A phenylalanine on a helix, flanked by lysines and with leucines nearby, marks this site on an HPt domain-containing protein from a Clostridiales bacterium. The binder is an antibody Fv.

Target sequence: MTIEQCYAQMGGSFAEVSARLPSTRLIEKFVRKFPEDPSYGQLKQALAENCLADAFRAAHTLKGVAANLSFASLRRSASDLTELLRHAEGIPAQAQALFAQVTRDYEATLAAISQLD

Starting design: VH: QVQLVQSGAEVKKPGSSVKVSCKASGGSIFYSLISWVRQAPGQGLEWMGWIFLYIDEENYAQKFQGRVIITADESSNTAYMELNSLKSEDTAVYYCAKHPFLRLGGFLLAPDPERAIWGQGTMVTVSS VL: DIVLTQTPLSLPVSLGDQASISCRSSQSLPPEIQIETFHWYLQKPGQSPKLLIYKASNRASGVPDRFSGSGSGTDFTLKISRVEAEDLGVYFCSQYSEDLRITFGAGTKLELK

Co-folded model of the target and the binder:
Amino acid sequence: MTIEQCYAQMGGSFAEVSARLPSTRLIEKFVRKFPEDPSYGQLKQALAENCLADAFRAAHTLKGVAANLSFASLRRSASDLTELLRHAEGIPAQAQALFAQVTRDYEATLAAISQLD
Amino acid sequence: QVQLVQSGAEVKKPGSSVKVSCKASGGSIFYSLISWVRQAPGQGLEWMGWIFLYIDEENYAQKFQGRVIITADESSNTAYMELNSLKSEDTAVYYCAKHPFLRLGGFLLAPDPERAIWGQGTMVTVSS
Amino acid sequence: DIVLTQTPLSLPVSLGDQASISCRSSQSLPPEIQIETFHWYLQKPGQSPKLLIYKASNRASGVPDRFSGSGSGTDFTLKISRVEAEDLGVYFCSQYSEDLRITFGAGTKLELK
């Protein structure tokens, strides 16, 4: 699977990331490091522990990493959760559904990355 | 304040080798591409290669392939350039340059060219 | 590798003149990608090169607004609206490839007539 096909499978934008990282080799190297980012795990933990501040911080970080790599689907789901949490006084009930979408997009992203040649 | 400090001037005989050091006084070199560029007297800038520890890669200009070895030691925050089989035409000032990236934690983002910095240069003279 | 063709190689001026330096890239990439990889440097006598313009048109910190950069396709231009004595030196264009291989133009010496 090429890096372009990887982006298509995860719902990302290769055209957008190429404008910021005009090196296909560099894009691939940075994409392969994405599974090492702790934000998703931290988000999952914070939501399980009902820790709003940590959940917001992790969601916001995950959104930032996804935005920079132009993982458009994951960026969108992480952004939706980030905005739900931004001014909340506790973790809203809707967070579970939005986190489920983040999980689906995150797992699709990892699956696509695992198939890079 | 981030600085790159290079080792002192060297006088070498043809056929020998030189190793120039480049120590960064702030910010880890692990997250930056460290390039080496030389300038012969009265001449332009000539890229020699780089090391990028974050992706565990080196890259060399074709002209220097096989003669140049670029290394780095993260613990001392120092990069090195070794040029072998020296000739009189290798007489030049040798610069290191640090090309940082925007960062989010331990994850690199886009290049940050505005924060690139250069060392003061190291004169290497090759004469018999 | 990218070839950068810089013109002129020598640019004699009087103080207060407008100056224009051109750089043409052999790299064939979409214009927005070309811009992201292209920079200008100034090297004053006895000094290391210093970043002047990054990403074709952005002035580095401390660079006066009399300096401007632009690009169109593979053609890039650096302009100085009113040359001052501190602007004298050698200007280099620079660009990196998809593999991050770096190329410099041959340089333009801005000097007094």

Structures and outcomes alike come from computational prediction, with nothing measured at the bench. Numbering is sequential along each chain. Binder residues are labelled heavy-chain or light-chain, and unlabelled residues belong to the target.

At the start, that phenylalanine, target F30, is surrounded by heavy-chain F52, Y54 and I55 from CDR-H2 and heavy-chain F101 and L108 from CDR-H3. Heavy-chain E57 forms salt bridges with R25 and K29, while the light chain meets P22, S23 and L26. This is the first working design, and each mutant is made from and compared with the best design so far.

Light-chain I33Y, in CDR-L1, ranks about level with the start. The tyrosine rests on target P22 just as the isoleucine does, and light-chain E98 gains contact with the same proline. An aromatic ring is a natural partner for proline, but here it seems to offer no more than a branched side chain. The isoleucine stays.

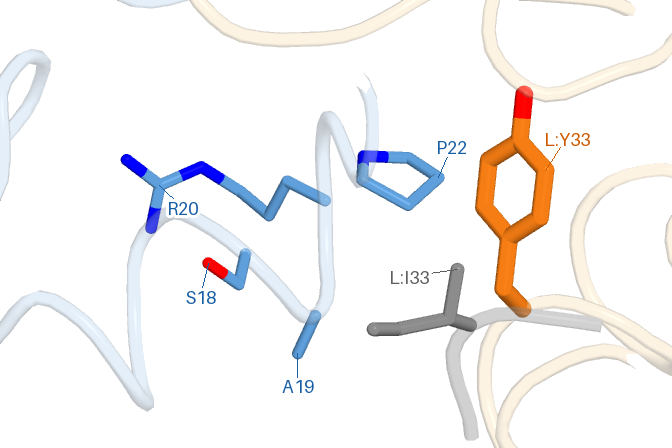
Light-chain I33Y near target R20 and P22, with the old side chain gray, the new one orange and the target's residues blue. These views use one predicted model apiece and draw its polar contacts as dashes; the description keeps to bonds found in a majority of the models.

Heavy-chain L108I, in CDR-H3, leaves the modelled interface essentially no better or worse. The leucine lies against target F30, whereas the isoleucine finds no lasting partner. The pose shifts, and heavy-chain F101 leaves L26. These particular hydrophobic contacts appear dispensable, and the working design is unchanged.

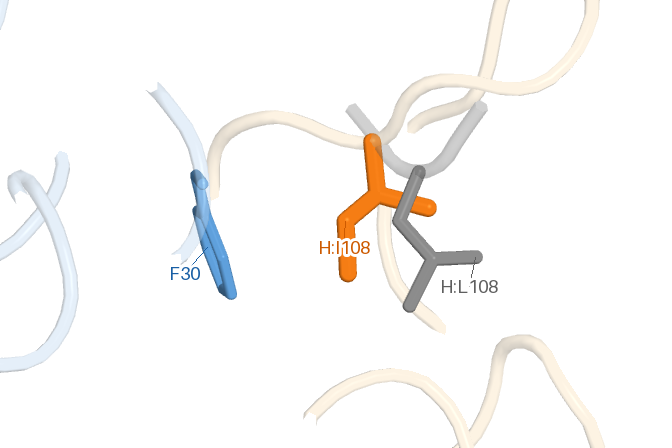
Heavy-chain L108I with target F30.

Light-chain I33R with light-chain E98S is expected to have little effect on affinity. The arginine trades target P22 for R20. In CDR-L3, the serine sits against P22 and S23, replacing the glutamate's backbone hydrogen bond to S23. Heavy-chain F101 also loses L26 and F30. The contacts rearrange without net benefit, so neither change is kept.

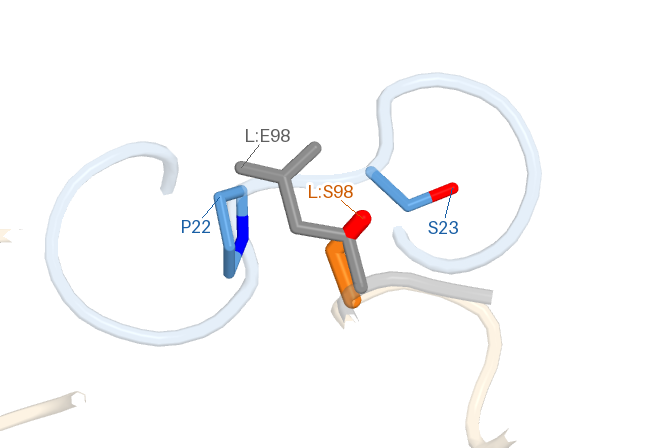
Light-chain E98S with target P22 and S23, the old binder overlaid on the new pose.

With heavy-chain F52N and L108Q, the modelled interface improves greatly. The phenylalanine covers target L26 and F30, while the asparagine only grazes F30. The glutamine gives up the leucine's contact with F30 and makes a backbone hydrogen bond to N68. The pose shifts: heavy-chain Y31, in CDR-H1, now lies on V65 and hydrogen-bonds to D37, and heavy-chain Y54 exchanges its backbone bond to K33 for a bond to D37. Heavy-chain F101 leaves L26, and heavy-chain L104 leaves G64.

Taking hydrophobic bulk away from F30 may let the antibody settle where both tyrosines reach the aspartate, whose carboxylate is a good acceptor for their hydroxyls. Neither change can be credited alone, and both enter the working design.

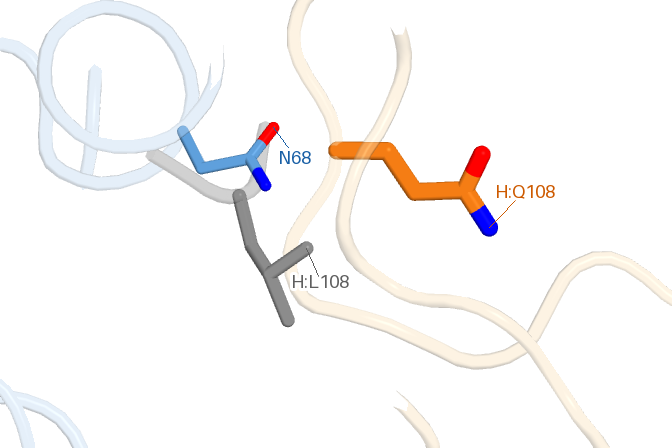
Heavy-chain L108Q with target N68, the old binder overlaid on the new pose.

Heavy-chain Y54F with L104R ranks far lower, and the antibody can no longer be placed with confidence. In the working design, the tyrosine lies across target F30, K33 and D37 and hydrogen-bonds to D37, while the CDR-H3 leucine touches H60. Phenylalanine keeps the ring but lacks the hydroxyl, and arginine brings a charge near a basic surface. Either could be responsible, and both are dropped.

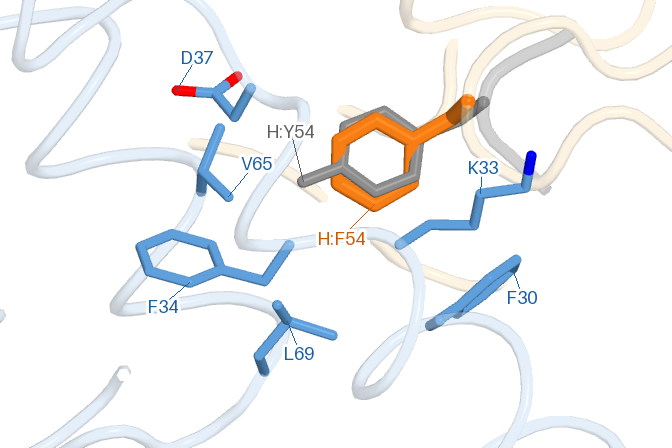
Heavy-chain Y54F among target F30, K33, F34 and D37.

Pairing heavy-chain Y54F with N59K is expected to reduce affinity sharply, again with no reliable pose. The CDR-H2 asparagine only brushes target R25, so a lysine there could meet repulsion. Still, the loss of the tyrosine hydroxyl is common to this mutant and the previous one, which makes the bond to D37 the simpler explanation. The working design stands.

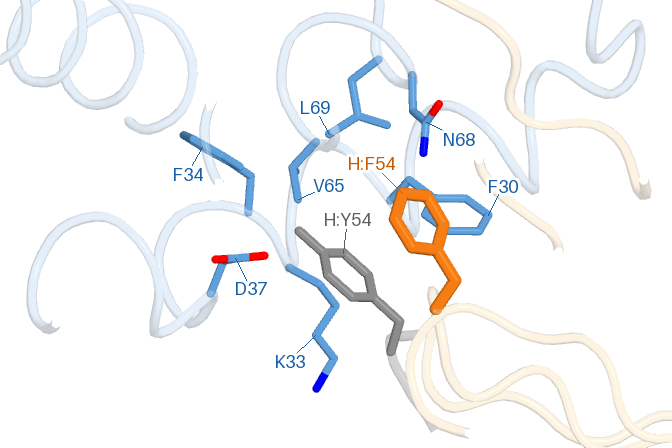
Heavy-chain Y54F near target F30, K33 and D37, the mutant overlaid on the earlier pose.

Heavy-chain Y31L ranks far worse and is rejected. The tyrosine spans target T61 and V65 and hydrogen-bonds to D37; with leucine, the binding position becomes uncertain. Because this change comes alone, the loss can be assigned to this position. Hydrophobic character is apparently not enough, although the result does not separate the value of the ring from that of the hydroxyl.

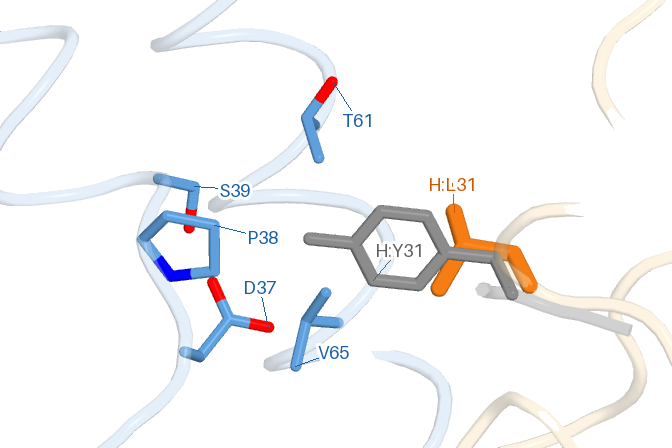
Heavy-chain Y31L near target D37, T61 and V65, the mutant overlaid on the earlier pose.

When heavy-chain Y31A is combined with light-chain D99V, the modelled interface deteriorates severely and no dependable pose emerges. Alanine lacks both the tyrosine's reach over target T61 and V65 and its donor for D37. Valine removes a CDR-L3 carboxylate that hydrogen-bonds to S23 and forms a salt bridge with R25. Losing the tyrosine could be sufficient, so the aspartate's share is unknown. Both original residues stay.

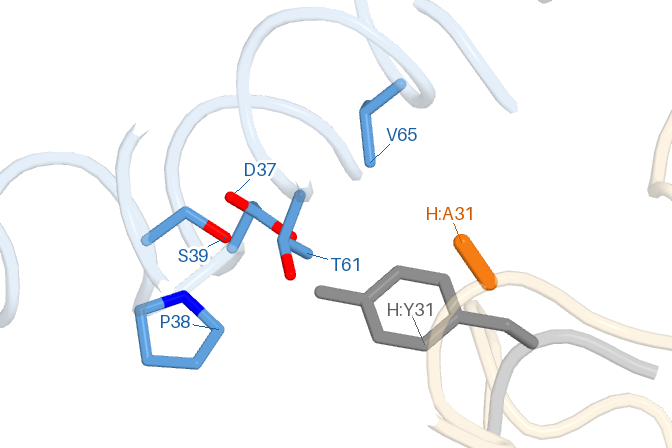
Heavy-chain Y31A with target D37, T61 and V65.

A mutant carrying heavy-chain F107Q and L109I with light-chain D99Y and L100K ranks much lower and is set aside. Its placement is too uncertain to read new contacts. In the working design, heavy-chain F107 lies on target R20 and A67, heavy-chain L109 on L21, F30, N68 and L69, and light-chain L100 on L21 and L26. The mutant makes some of this packing polar, removes the light-chain acid paired with R25 and adds a positive charge nearby, any of which might be costly.

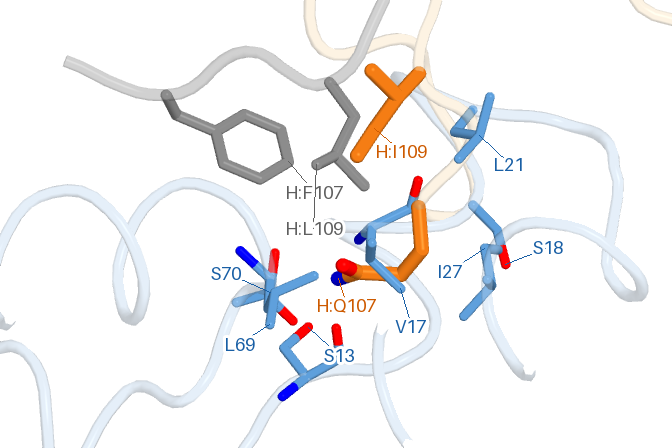
Heavy-chain F107Q and L109I near target L21, I27 and L69, the mutant overlaid on the earlier pose.

Heavy-chain F30L, Y54W and L102S, together with light-chain L100M, are expected to reduce affinity greatly. Beforehand, heavy-chain F30 just skims target P38, heavy-chain L102 rests on G64 and V65, and light-chain L100 covers L21 and L26. Afterwards, no pose is trustworthy. Tryptophan can donate a hydrogen bond, but its bulk and geometry may not reproduce the tyrosine's link to D37. The cause remains open, and none of the changes is kept.

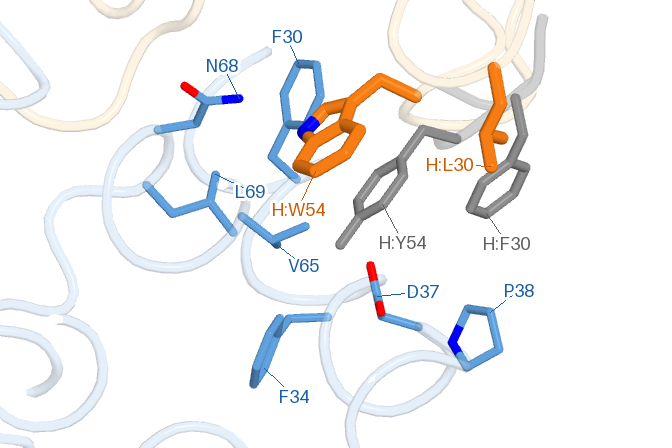
Heavy-chain Y54W and F30L near target F30, F34, D37 and P38, the mutant overlaid on the earlier pose.

Heavy-chain R103F, in CDR-H3, ranks higher and becomes the working design. The arginine makes only glancing contact with target N68, and the phenylalanine has no consistent partner. Elsewhere, heavy-chain Y31 adds packing against D37, while heavy-chain E57 loses packing on K29 and heavy-chain F107 leaves R20. These contacts do not clearly explain the gain. Removing a positive charge near a basic site may help, as might a change in loop shape.

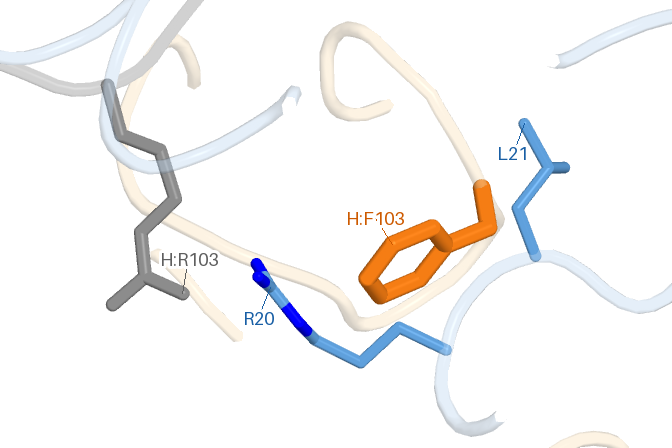
Heavy-chain R103F with target R20 and L21, the old binder overlaid on the new pose.

With heavy-chain L102E, L104A and P111L plus light-chain D99E, the modelled interface improves. Heavy-chain L102, by now lying on target L21 and F30, gives way to a glutamate that lightly touches H60, T61, G64, V65 and N68. Heavy-chain A104 tucks against K63, where the leucine has no stable contact in the working design. Neither proline nor leucine at heavy-chain position 111 holds on to the target. Light-chain E99 preserves the aspartate's hydrogen bond to S23 and salt bridge with R25.

A smaller side chain and a lost proline may let CDR-H3 lie differently along the target helix, and the added acid may suit the basic surroundings. No single change is isolated, and all are carried forward.

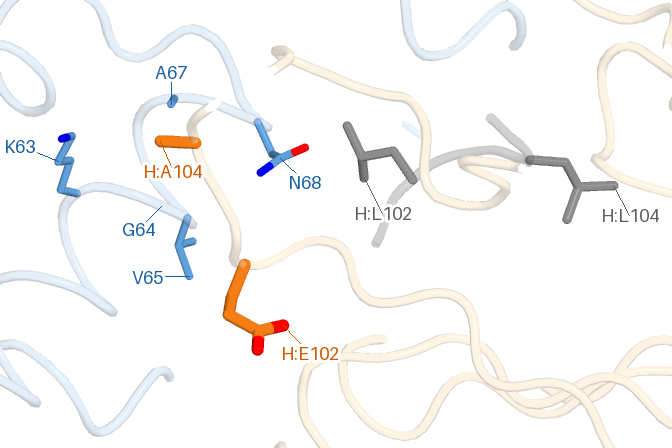
Heavy-chain L102E and L104A near target K63, G64, V65 and N68, the old binder overlaid on the new pose.

Heavy-chain Y54S with L109T ranks far worse than this working design and gives no clear placement. Serine has a hydroxyl, but is probably too short to reach target D37 or to cover F30 and K33 as the tyrosine does. Threonine also offers less nonpolar surface than the leucine resting on L21. Both changes are discarded.

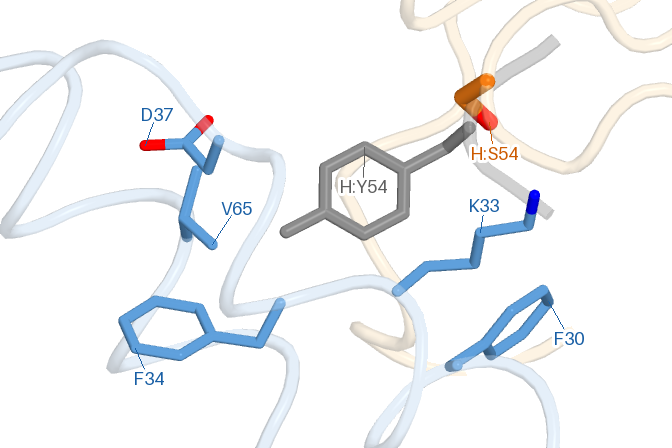
Heavy-chain Y54S among target F30, K33 and D37.

Under heavy-chain I55L and F107L, the modelled interface deteriorates markedly, although a pose survives. Heavy-chain L55 keeps the isoleucine's contacts with target K29 and F30 and adds K33. Heavy-chain L107 makes a backbone hydrogen bond to N68, which the phenylalanine scarcely reaches. However, heavy-chain Y54 loses its bond to D37, heavy-chain E57 its salt bridge with R25, and light-chain E98 its contact with P22. The local gains seem to come at the expense of more valuable interactions, and the mutant is not adopted.

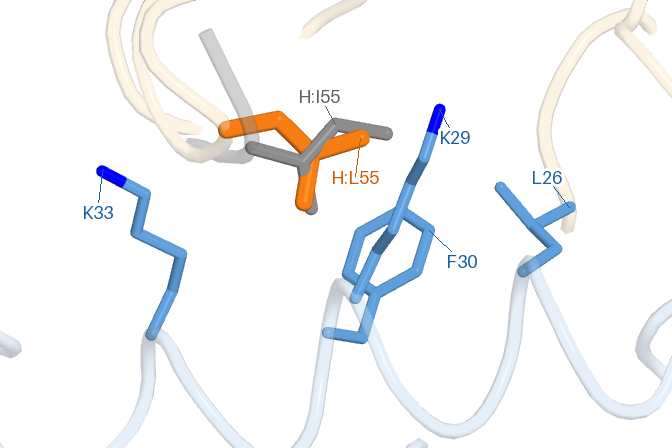
Heavy-chain I55L with target L26, K29, F30 and K33.

Heavy-chain Y31V with F103M is expected to reduce affinity substantially, and its pose is unresolved. Valine cannot supply the tyrosine's bond to target D37 and has less surface for T61 and V65. The phenylalanine now makes a backbone hydrogen bond to N68, which methionine could in principle retain. Given the earlier leucine result, the tyrosine is the likelier loss. The working design holds.

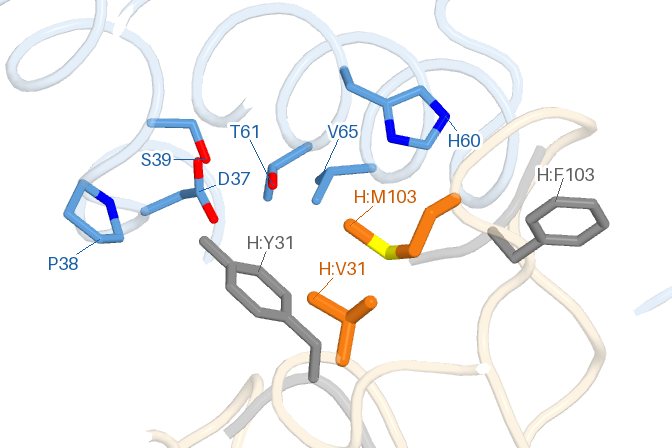
Heavy-chain Y31V and F103M near target D37, H60, T61 and V65.

Heavy-chain F101L with light-chain L100Q ranks far lower, with no convincing pose, and is not retained. The phenylalanine sits against target F30 and makes a backbone hydrogen bond to N68, while the light-chain leucine meets L26. Swapping an aromatic ring for an aliphatic group and a leucine for an amide plausibly weakens the cover over this hydrophobic patch.

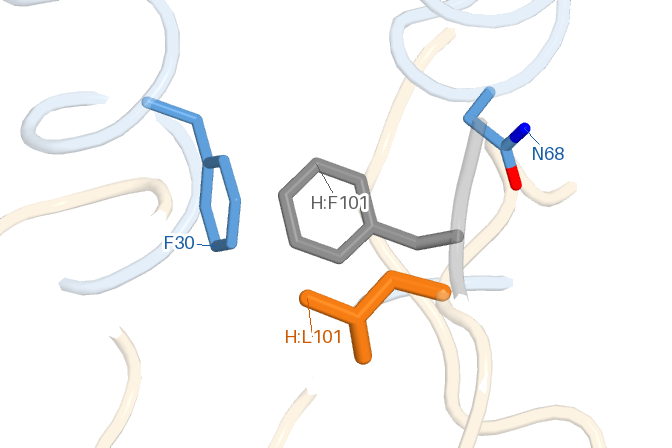
Heavy-chain F101L with target F30 and N68, the mutant overlaid on the earlier pose.

Heavy-chain Y54D, E102S and L109V with light-chain L100R rank much worse and are rejected, the antibody again lacking a credible position. Aspartate would put a negative charge near target D37 in place of a hydrogen-bond donor, and arginine would replace the leucine on L26 with a positive charge near R25. The shorter serine and valine may also give up the light contacts around H60 to N68 and the packing on L21. Charge mismatch is a reasonable, unproven explanation.

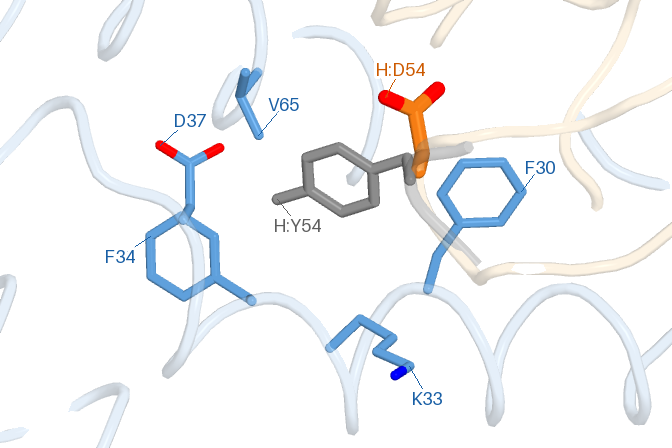
Heavy-chain Y54D near target F30, K33 and D37, the mutant overlaid on the earlier pose.

The best design overall carries heavy-chain F52N, L102E, R103F, L104A, L108Q and P111L with light-chain D99E. It ranks far higher than the start, and its interface is predicted with confidence.

Final design: VH: QVQLVQSGAEVKKPGSSVKVSCKASGGSIFYSLISWVRQAPGQGLEWMGWINLYIDEENYAQKFQGRVIITADESSNTAYMELNSLKSEDTAVYYCAKHPFEFAGGFQLALDPERAIWGQGTMVTVSS VL: DIVLTQTPLSLPVSLGDQASISCRSSQSLPPEIQIETFHWYLQKPGQSPKLLIYKASNRASGVPDRFSGSGSGTDFTLKISRVEAEDLGVYFCSQYSEELRITFGAGTKLELK

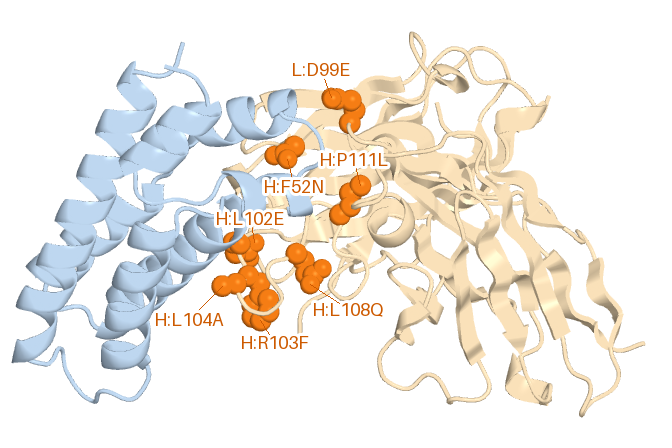
The whole final complex, with the target pale blue, the binder pale orange and side chains that differ from the start shown as orange spheres.

The predictions favor a pair of tyrosines converging on target D37: heavy-chain Y31 lying over T61 and V65, and heavy-chain Y54 over F30 and K33. Every mutant replacing either fares far worse, though only heavy-chain Y31L does so with no accompanying change.

Around these anchors, the favored design covers F30 with heavy-chain I55 and F101, L21 with heavy-chain L109, L26 with light-chain L100, and P22 with light-chain I33 and E98. Acids answer the basic edge: heavy-chain E57 pairs with R25 and K29, and an aspartate or glutamate at light-chain position 99 serves S23 and R25. CDR-H3 meets N68 through backbone hydrogen bonds and K63 with a small alanine. Most of these supporting preferences rest on contacts and combined changes, so they are less certain.

The predictions argue against trimming the tyrosines, adding positive charge near the basic edge, or putting polar side chains against L21 and L26. They also discourage simply maximizing hydrophobic bulk around F30, since the largest modelled gain comes with polar residues at heavy-chain positions 52 and 108 and a pose that brings both tyrosines to D37.